# Designing an antibody Fv against a molybdopterin synthase subunit

The target is a bacterial molybdopterin synthase sulfur carrier subunit.

Target sequence: MSIHVKLFAAFREIVGTGELDFPTEQARTVGELWGRLLARHPDLNAHVPSAAVNRMYAPLDQPLRAGDEVAFLPPVSGG

Starting Fv, numbered sequentially along each chain: VH: EVQLVESGAEVKKPGSSVKVSCMASGGSIRRYFISWVRQAPGQGLEWMGGIFPFIGTTNYAQKFQGRVTITADASTSTVYMELSSLRSEDTAVYYCARELDLSPSPSGSPALGVWGQGTTVTVSS VL: QSALTQPASLSGSPGQSITISCSGSSSDLGDDNYVSWYQQHPGKAPKLIIYDDSKRPSGVSDRLSGSKSGTTASLTISGLQAEDEADYYCSSFAIGNRYVFGGGTKLTVL

Modelled complex:
Amino acid sequence: MSIHVKLFAAFREIVGTGELDFPTEQARTVGELWGRLLARHPDLNAHVPSAAVNRMYAPLDQPLRAGDEVAFLPPVSGG
Amino acid sequence: EVQLVESGAEVKKPGSSVKVSCMASGGSIRRYFISWVRQAPGQGLEWMGGIFPFIGTTNYAQKFQGRVTITADASTSTVYMELSSLRSEDTAVYYCARELDLSPSPSGSPALGVWGQGTTVTVSS
Amino acid sequence: QSALTQPASLSGSPGQSITISCSGSSSDLGDDNYVSWYQQHPGKAPKLIIYDDSKRPSGVSDRLSGSKSGTTASLTISGLQAEDEADYYCSSFAIGNRYVFGGGTKLTVL
């Protein structure tokens, strides 16, 4: 059972793909999912994401269920 | 290699609280899920809960929900576990453990790759 | 009652192979779960010896091997040595971002 993860902009570049499936049992919330990605992709460490669950902006404590689509976007940067 | 250094042994009375610290040496714990696992004398390993330190998100085992609080200071690479309303059956060694680095692999299940040496907490009246 | 079931004790002689079993429900030890194994000598912290069912961390002897079939995982130690005498725990990462452990197996050598 999986969460469908969409990654945009710099996050896609760091991870090397714009889409991946993530095991549901490894993340209960948006924040936990980000933590799992961060553990696997250290260069994400410099960023705080905006997130959407099923195309609705979501806070980090948003619960996740199997089949959810989670999108992570970098903040608007002047960088 | 990262090492986890836990705080020293504690002797506590029933009804009090204990707070154990776990600090990374030789590396950061910021981007890893950090778990607390305890072991009562002569007994097996028991997962209590954990935290993603950079994010602050926690998860607690049902048995400890309401008595355990896990916090982190990502800037000092330190995680804390506080257990309240202590009872004699809370006498145990308390380990912190960091998950194995799975990067860059997207697959596989988490496993506890780095362990502290444990903190003995004795609860006696 | 542990989520994962292990024999409480096993014994073997030096040079032999021994296998420690670990079983659970399909939700605790099924296709979406991967097993890890920990070795614990008396007075020491647990040490990860197997992850992802069969992989060894750096520095772990190739005498230790893991496998999983159905809802049963196995840890095999070949060429048994005195230092293999320890407690062994299986574990899986369960639904809800939590760890479950077996009850442990005390392995006695000779």

Every structure and every effect on binding described here comes from computation, with no experiment behind it.

## The heavy-chain loops

Step 1 is heavy-chain P110L, in CDR-H3. The starting design, our first parent, cannot be placed reliably on the target, so P110 has no contacts we can name. Note that this substitution weakens predicted affinity. The mutant's placement is just as uncertain. Proline restricts the backbone, so leucine may loosen the loop, but no contacts are available to support that idea.

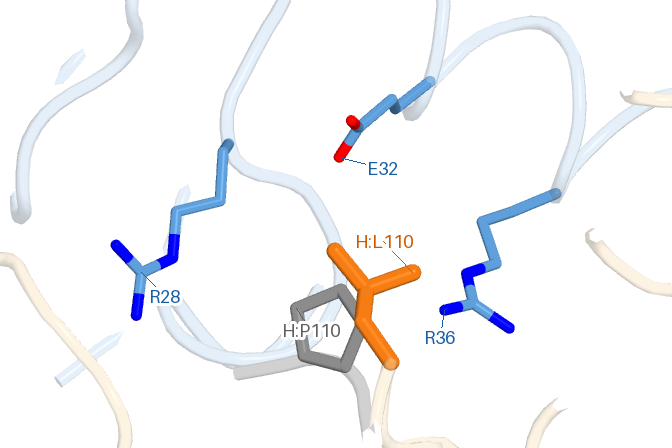
Heavy-chain P110L near target R28, E32 and R36, with the old binder overlaid on the new pose; close-ups show the old side chain in gray, the new one in orange and target residues in blue. Dashes in these pictures mark polar contacts in a single prediction; the description keeps to bonds found in a majority of the models.

Step 2 tries heavy-chain L102G, removing a CDR-H3 side chain whose partners are unknown. The model suggests that this leaves affinity lower than before. Again no dependable pose emerges. Glycine gives up hydrophobic surface and adds flexibility, and either could be the cost.

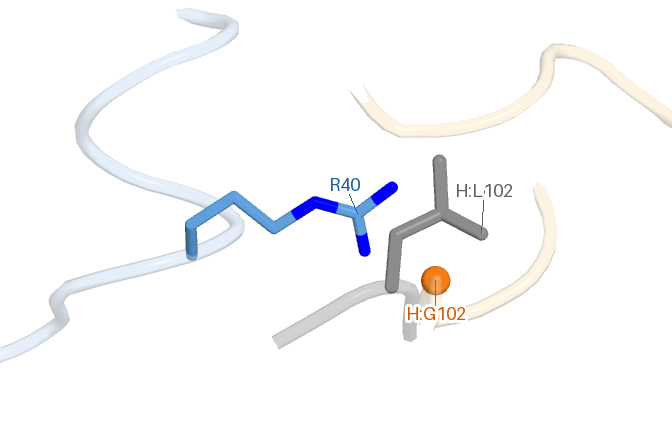
Heavy-chain L102G, shown with target R40.

Step 3 moves to CDR-H2 with heavy-chain I55Q, where the isoleucine likewise has no assignable contacts. In the prediction, the mutant looks like a step backward. The complex remains unresolved, so we can only guess that a branched hydrophobic group suits this position better than a polar amide.

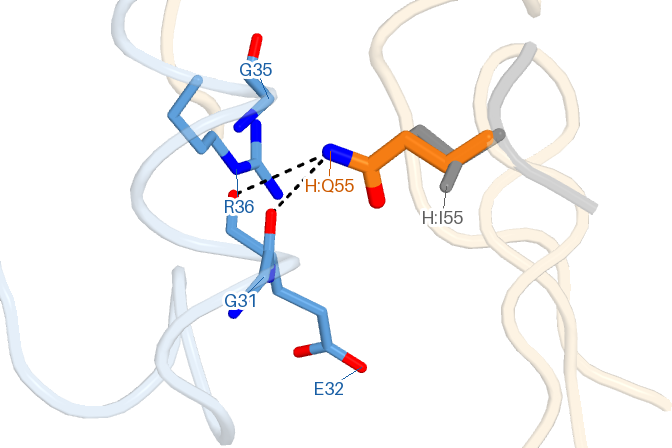
Heavy-chain I55Q with target G31, E32, G35 and R36, the old binder superimposed on the new pose.

Step 4 is heavy-chain N59Y, exchanging a small CDR-H2 amide of unknown contacts for an aromatic ring. When it is introduced into the parent, predicted binding declines. Y59 cannot be placed with confidence either. Its bulk is a possible cause.

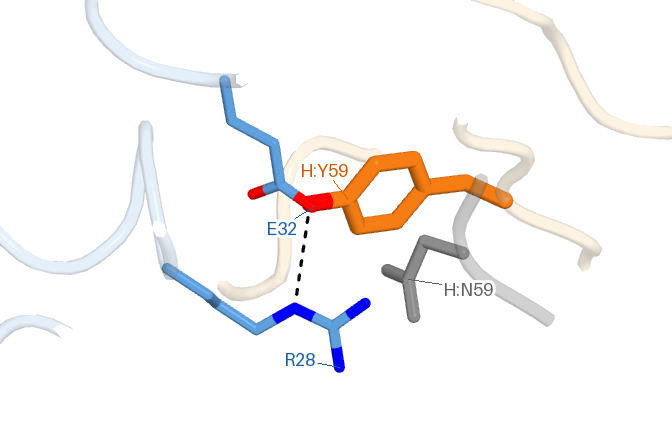
Heavy-chain N59Y beside target R28 and E32.

Step 5 reverses a charge in CDR-H1 with heavy-chain R30E; what the arginine touches is still undetermined. The substitution weakens computed affinity. With no trustworthy pose, we cannot separate the effect of the charge from the loss of a long hydrogen-bond donor. The starting design remains the parent.

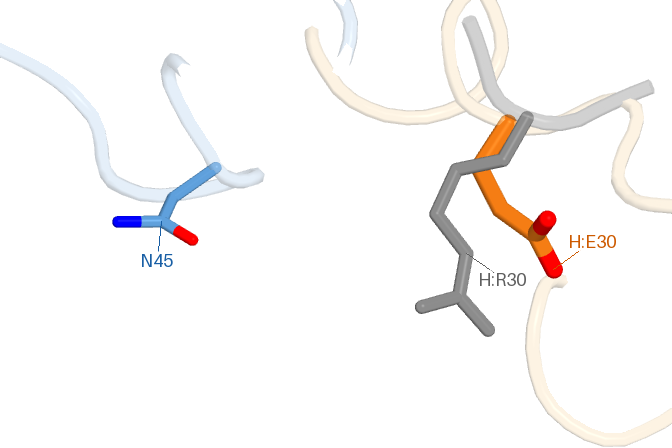
Heavy-chain R30E, shown with target N45.

## CDR-H3 and CDR-L3

Step 6 puts a negative charge into CDR-H3 with heavy-chain S105E, replacing a serine that has no established partner. The model suggests that affinity stays about where it was. E105 makes no consistent contact with the target, which fits a neutral result, and it is not kept.

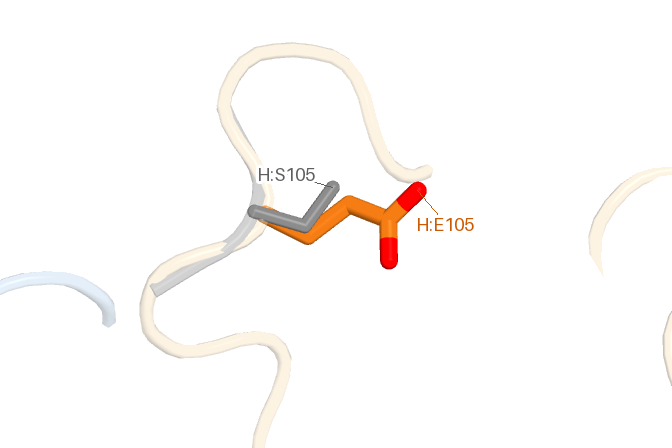
Heavy-chain S105E, with no target residue near enough to draw.

Step 7 is light-chain F93Y, adding a hydroxyl to a CDR-L3 ring whose contacts cannot yet be read. The mutant looks like a setback for predicted binding. Its pose is also unreliable, so the structure does not tell us why the slightly larger, more polar ring is disfavored.

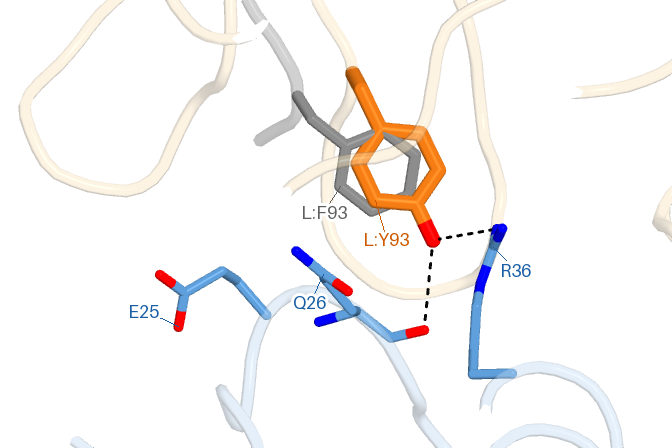
Light-chain F93Y near target E25, Q26 and R36.

Step 8 tries heavy-chain G108W, at a CDR-H3 glycine with no defined contacts. With this substitution in the parent, modelled binding declines. No convincing arrangement of the complex appears. Glycine permits tight turns and close approach, and a tryptophan could interfere with either.

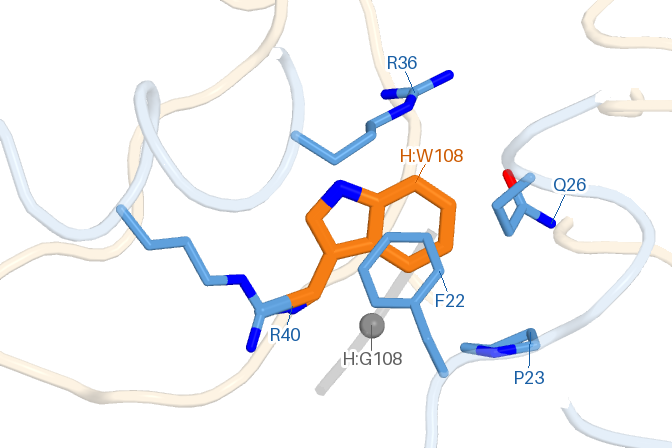
Heavy-chain G108W with target F22, P23, Q26, R36 and R40.

Step 9 returns to the same serine as step 6, still without a known partner, and makes heavy-chain S105D. This substitution improves predicted affinity. D105 has no persistent target contact, so direct interactions do not explain the gain. Since glutamate changes little here, charge alone is an unlikely reason; the shorter aspartate may favor a useful loop shape. The S105D design becomes the parent, and its pose is clear enough to read contacts from.

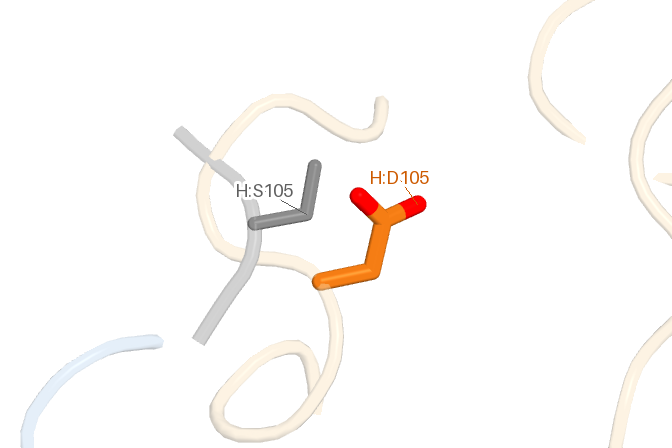
Heavy-chain S105D, with no target residue within drawing range.

## The heavy chain and the target's helical face

Step 10 is heavy-chain T57S, in CDR-H2, where the threonine rests against target E32. The model suggests that affinity ends up higher than before. S57 keeps that packing and forms hydrogen bonds to target R28 and E32, although heavy-chain N59 loses its hydrogen bond to R28. Removing the methyl group probably frees the hydroxyl to turn toward these charged side chains. T57S is carried forward alongside S105D.

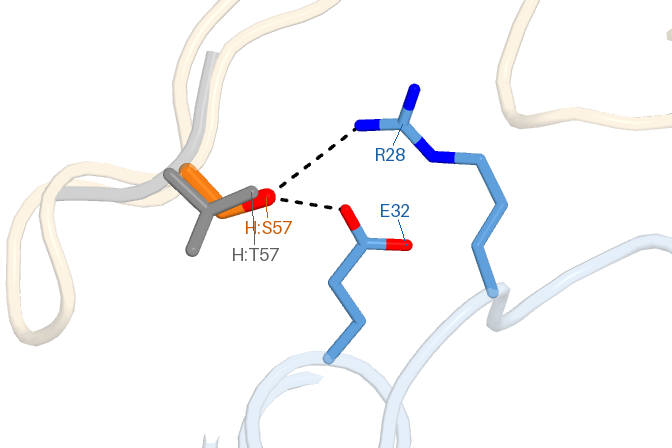
Heavy-chain T57S with target R28 and E32.

Step 11 changes the next residue with heavy-chain T58Q. The threonine hydrogen-bonds to target R28 through its backbone. In the prediction, the mutant looks like a wash. Q58 makes the same bond, and a main-chain contact can plausibly survive a change of side chain. The parent keeps T58.

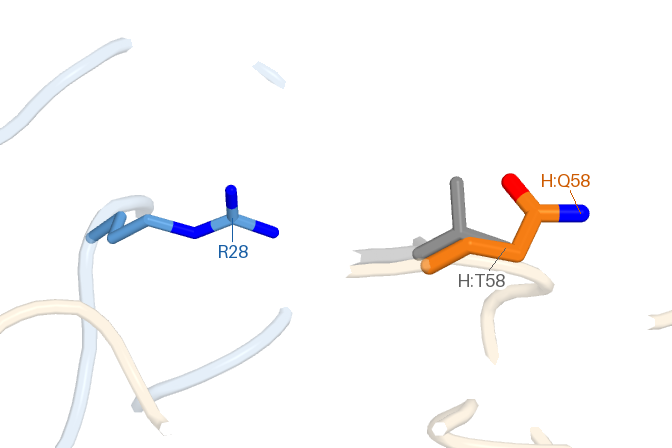
Heavy-chain T58Q beside target R28.

Step 12 is heavy-chain L102N. In the current parent, this CDR-H3 leucine packs against target R40 and shares a main-chain hydrogen bond with target A39. When asparagine is introduced, predicted binding declines sharply. The model can no longer settle on a pose. Asparagine is close to leucine in size but polar, and glycine also lost ground in step 2. Together they suggest that hydrophobic packing, probably along the aliphatic part of R40, holds the backbone in position.

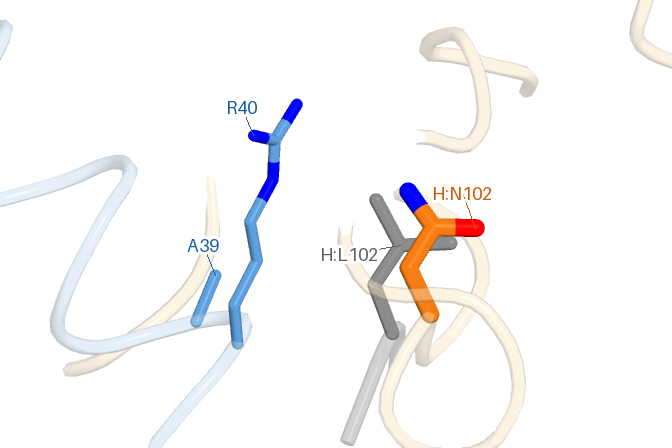
Heavy-chain L102N with target A39 and R40.

Step 13 repeats heavy-chain N59Y on the current parent, where the asparagine lies against target R28. The substitution weakens predicted affinity, as it did in step 4. Y59 packs on target E32 and hydrogen-bonds to it, and heavy-chain Y32 gains contact with target A39. However, heavy-chain S57 loses its packing on E32, and both S57 and heavy-chain T58 lose their hydrogen bonds to R28. The ring seems to disrupt a polar network worth more than the contacts it adds, so N59 stays.

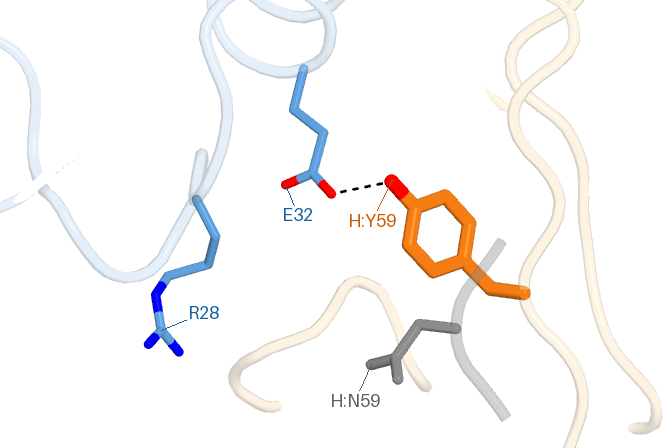
Heavy-chain N59Y, shown with target R28 and E32.

Step 14 is heavy-chain F52N, at a CDR-H2 ring that lies across target E32, G35 and R36. The model suggests that affinity falls far below the parent's. The mutant has no reliable pose. A glycine on a helix leaves a shallow, open patch that a flat ring can cover, and a small amide probably cannot replace that packing. F52 is retained.

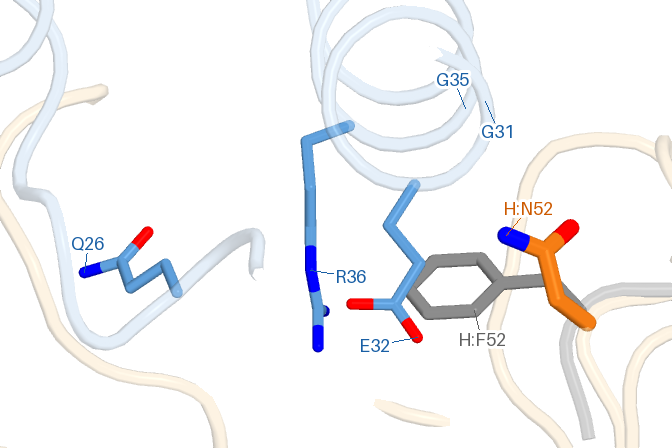
Heavy-chain F52N with target Q26, G31, E32, G35 and R36.

## The light-chain side of the interface

Step 15 tries light-chain F93I, in CDR-L3, where the phenylalanine packs against target Q26. The mutant looks like a large improvement in predicted binding. I93 itself only grazes target E25 and R36, and the new bonds form elsewhere. Light-chain D32 hydrogen-bonds to the backbone of target M1, and light-chain N97 gives up its bond to target E32 while gaining a main-chain bond with target E25. Heavy-chain N59 also recovers its hydrogen bond to target R28.

A reasonable inference is that a smaller hydrophobic side chain lets the neighboring loops settle onto the target. That would also fit the poorer result with tyrosine in step 7. F93I is kept.

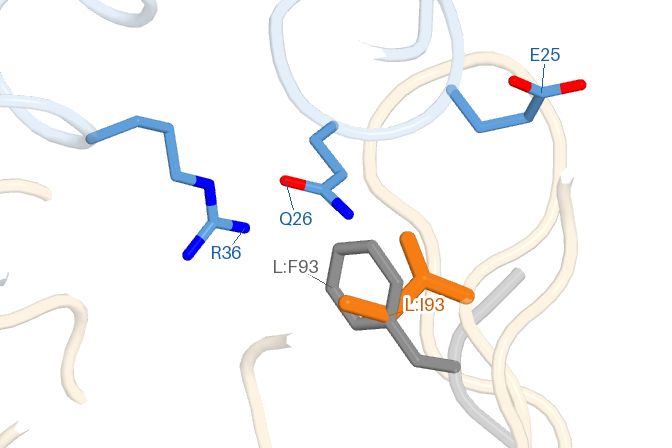
Light-chain F93I with target E25, Q26 and R36.

## The interface as a whole

The best design carries heavy-chain T57S+S105D and light-chain F93I. It is predicted to bind far better than the starting design, and its interface is modelled with confidence.

Final sequences: VH: EVQLVESGAEVKKPGSSVKVSCMASGGSIRRYFISWVRQAPGQGLEWMGGIFPFIGSTNYAQKFQGRVTITADASTSTVYMELSSLRSEDTAVYYCARELDLSPDPSGSPALGVWGQGTTVTVSS VL: QSALTQPASLSGSPGQSITISCSGSSSDLGDDNYVSWYQQHPGKAPKLIIYDDSKRPSGVSDRLSGSKSGTTASLTISGLQAEDEADYYCSSIAIGNRYVFGGGTKLTVL

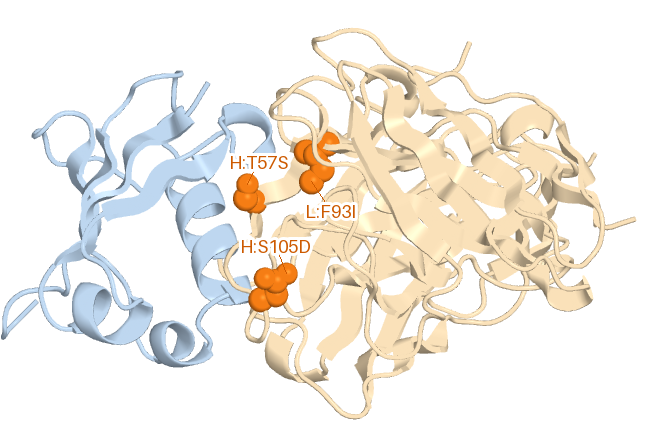
The whole final complex, with the target in pale blue, the binder in pale orange and the side chains that differ from the start as orange spheres.

The predictions favor hydrophobic cover for the target's helical face, from G31 to R40. Heavy-chain F52 spreads an aromatic ring over target E32, G35 and R36, and heavy-chain L102 packs on target R40; replacing either with asparagine is especially costly. Heavy-chain I55 covers target G31, heavy-chain P110 meets target Q26 and R36, and heavy-chain G108 bonds to target R40 through its backbone. Each of these three is preferred to the one alternative tried.

Around that core, the models favor well-placed polar groups. Heavy-chain S57 hydrogen-bonds to target E32, heavy-chain N59 and the T58 backbone hold target R28, and heavy-chain R30 bonds to target N45. Other contacts are present but untested by substitution: heavy-chain F54 on target W34 and L38, heavy-chain R31 on target L38, P42 and N45, and the salt bridge from heavy-chain E99 to target R36.

Two positions seem to act indirectly. The predictions favor aspartate at heavy-chain 105, and isoleucine at light-chain 93, in a loop whose I95 and N97 meet the target from T24 to Q26. They argue against rings at heavy-chain 59 and 108 or light-chain 93, an acidic residue at heavy-chain 30, and polar replacements for the hydrophobic residues that cover the helix.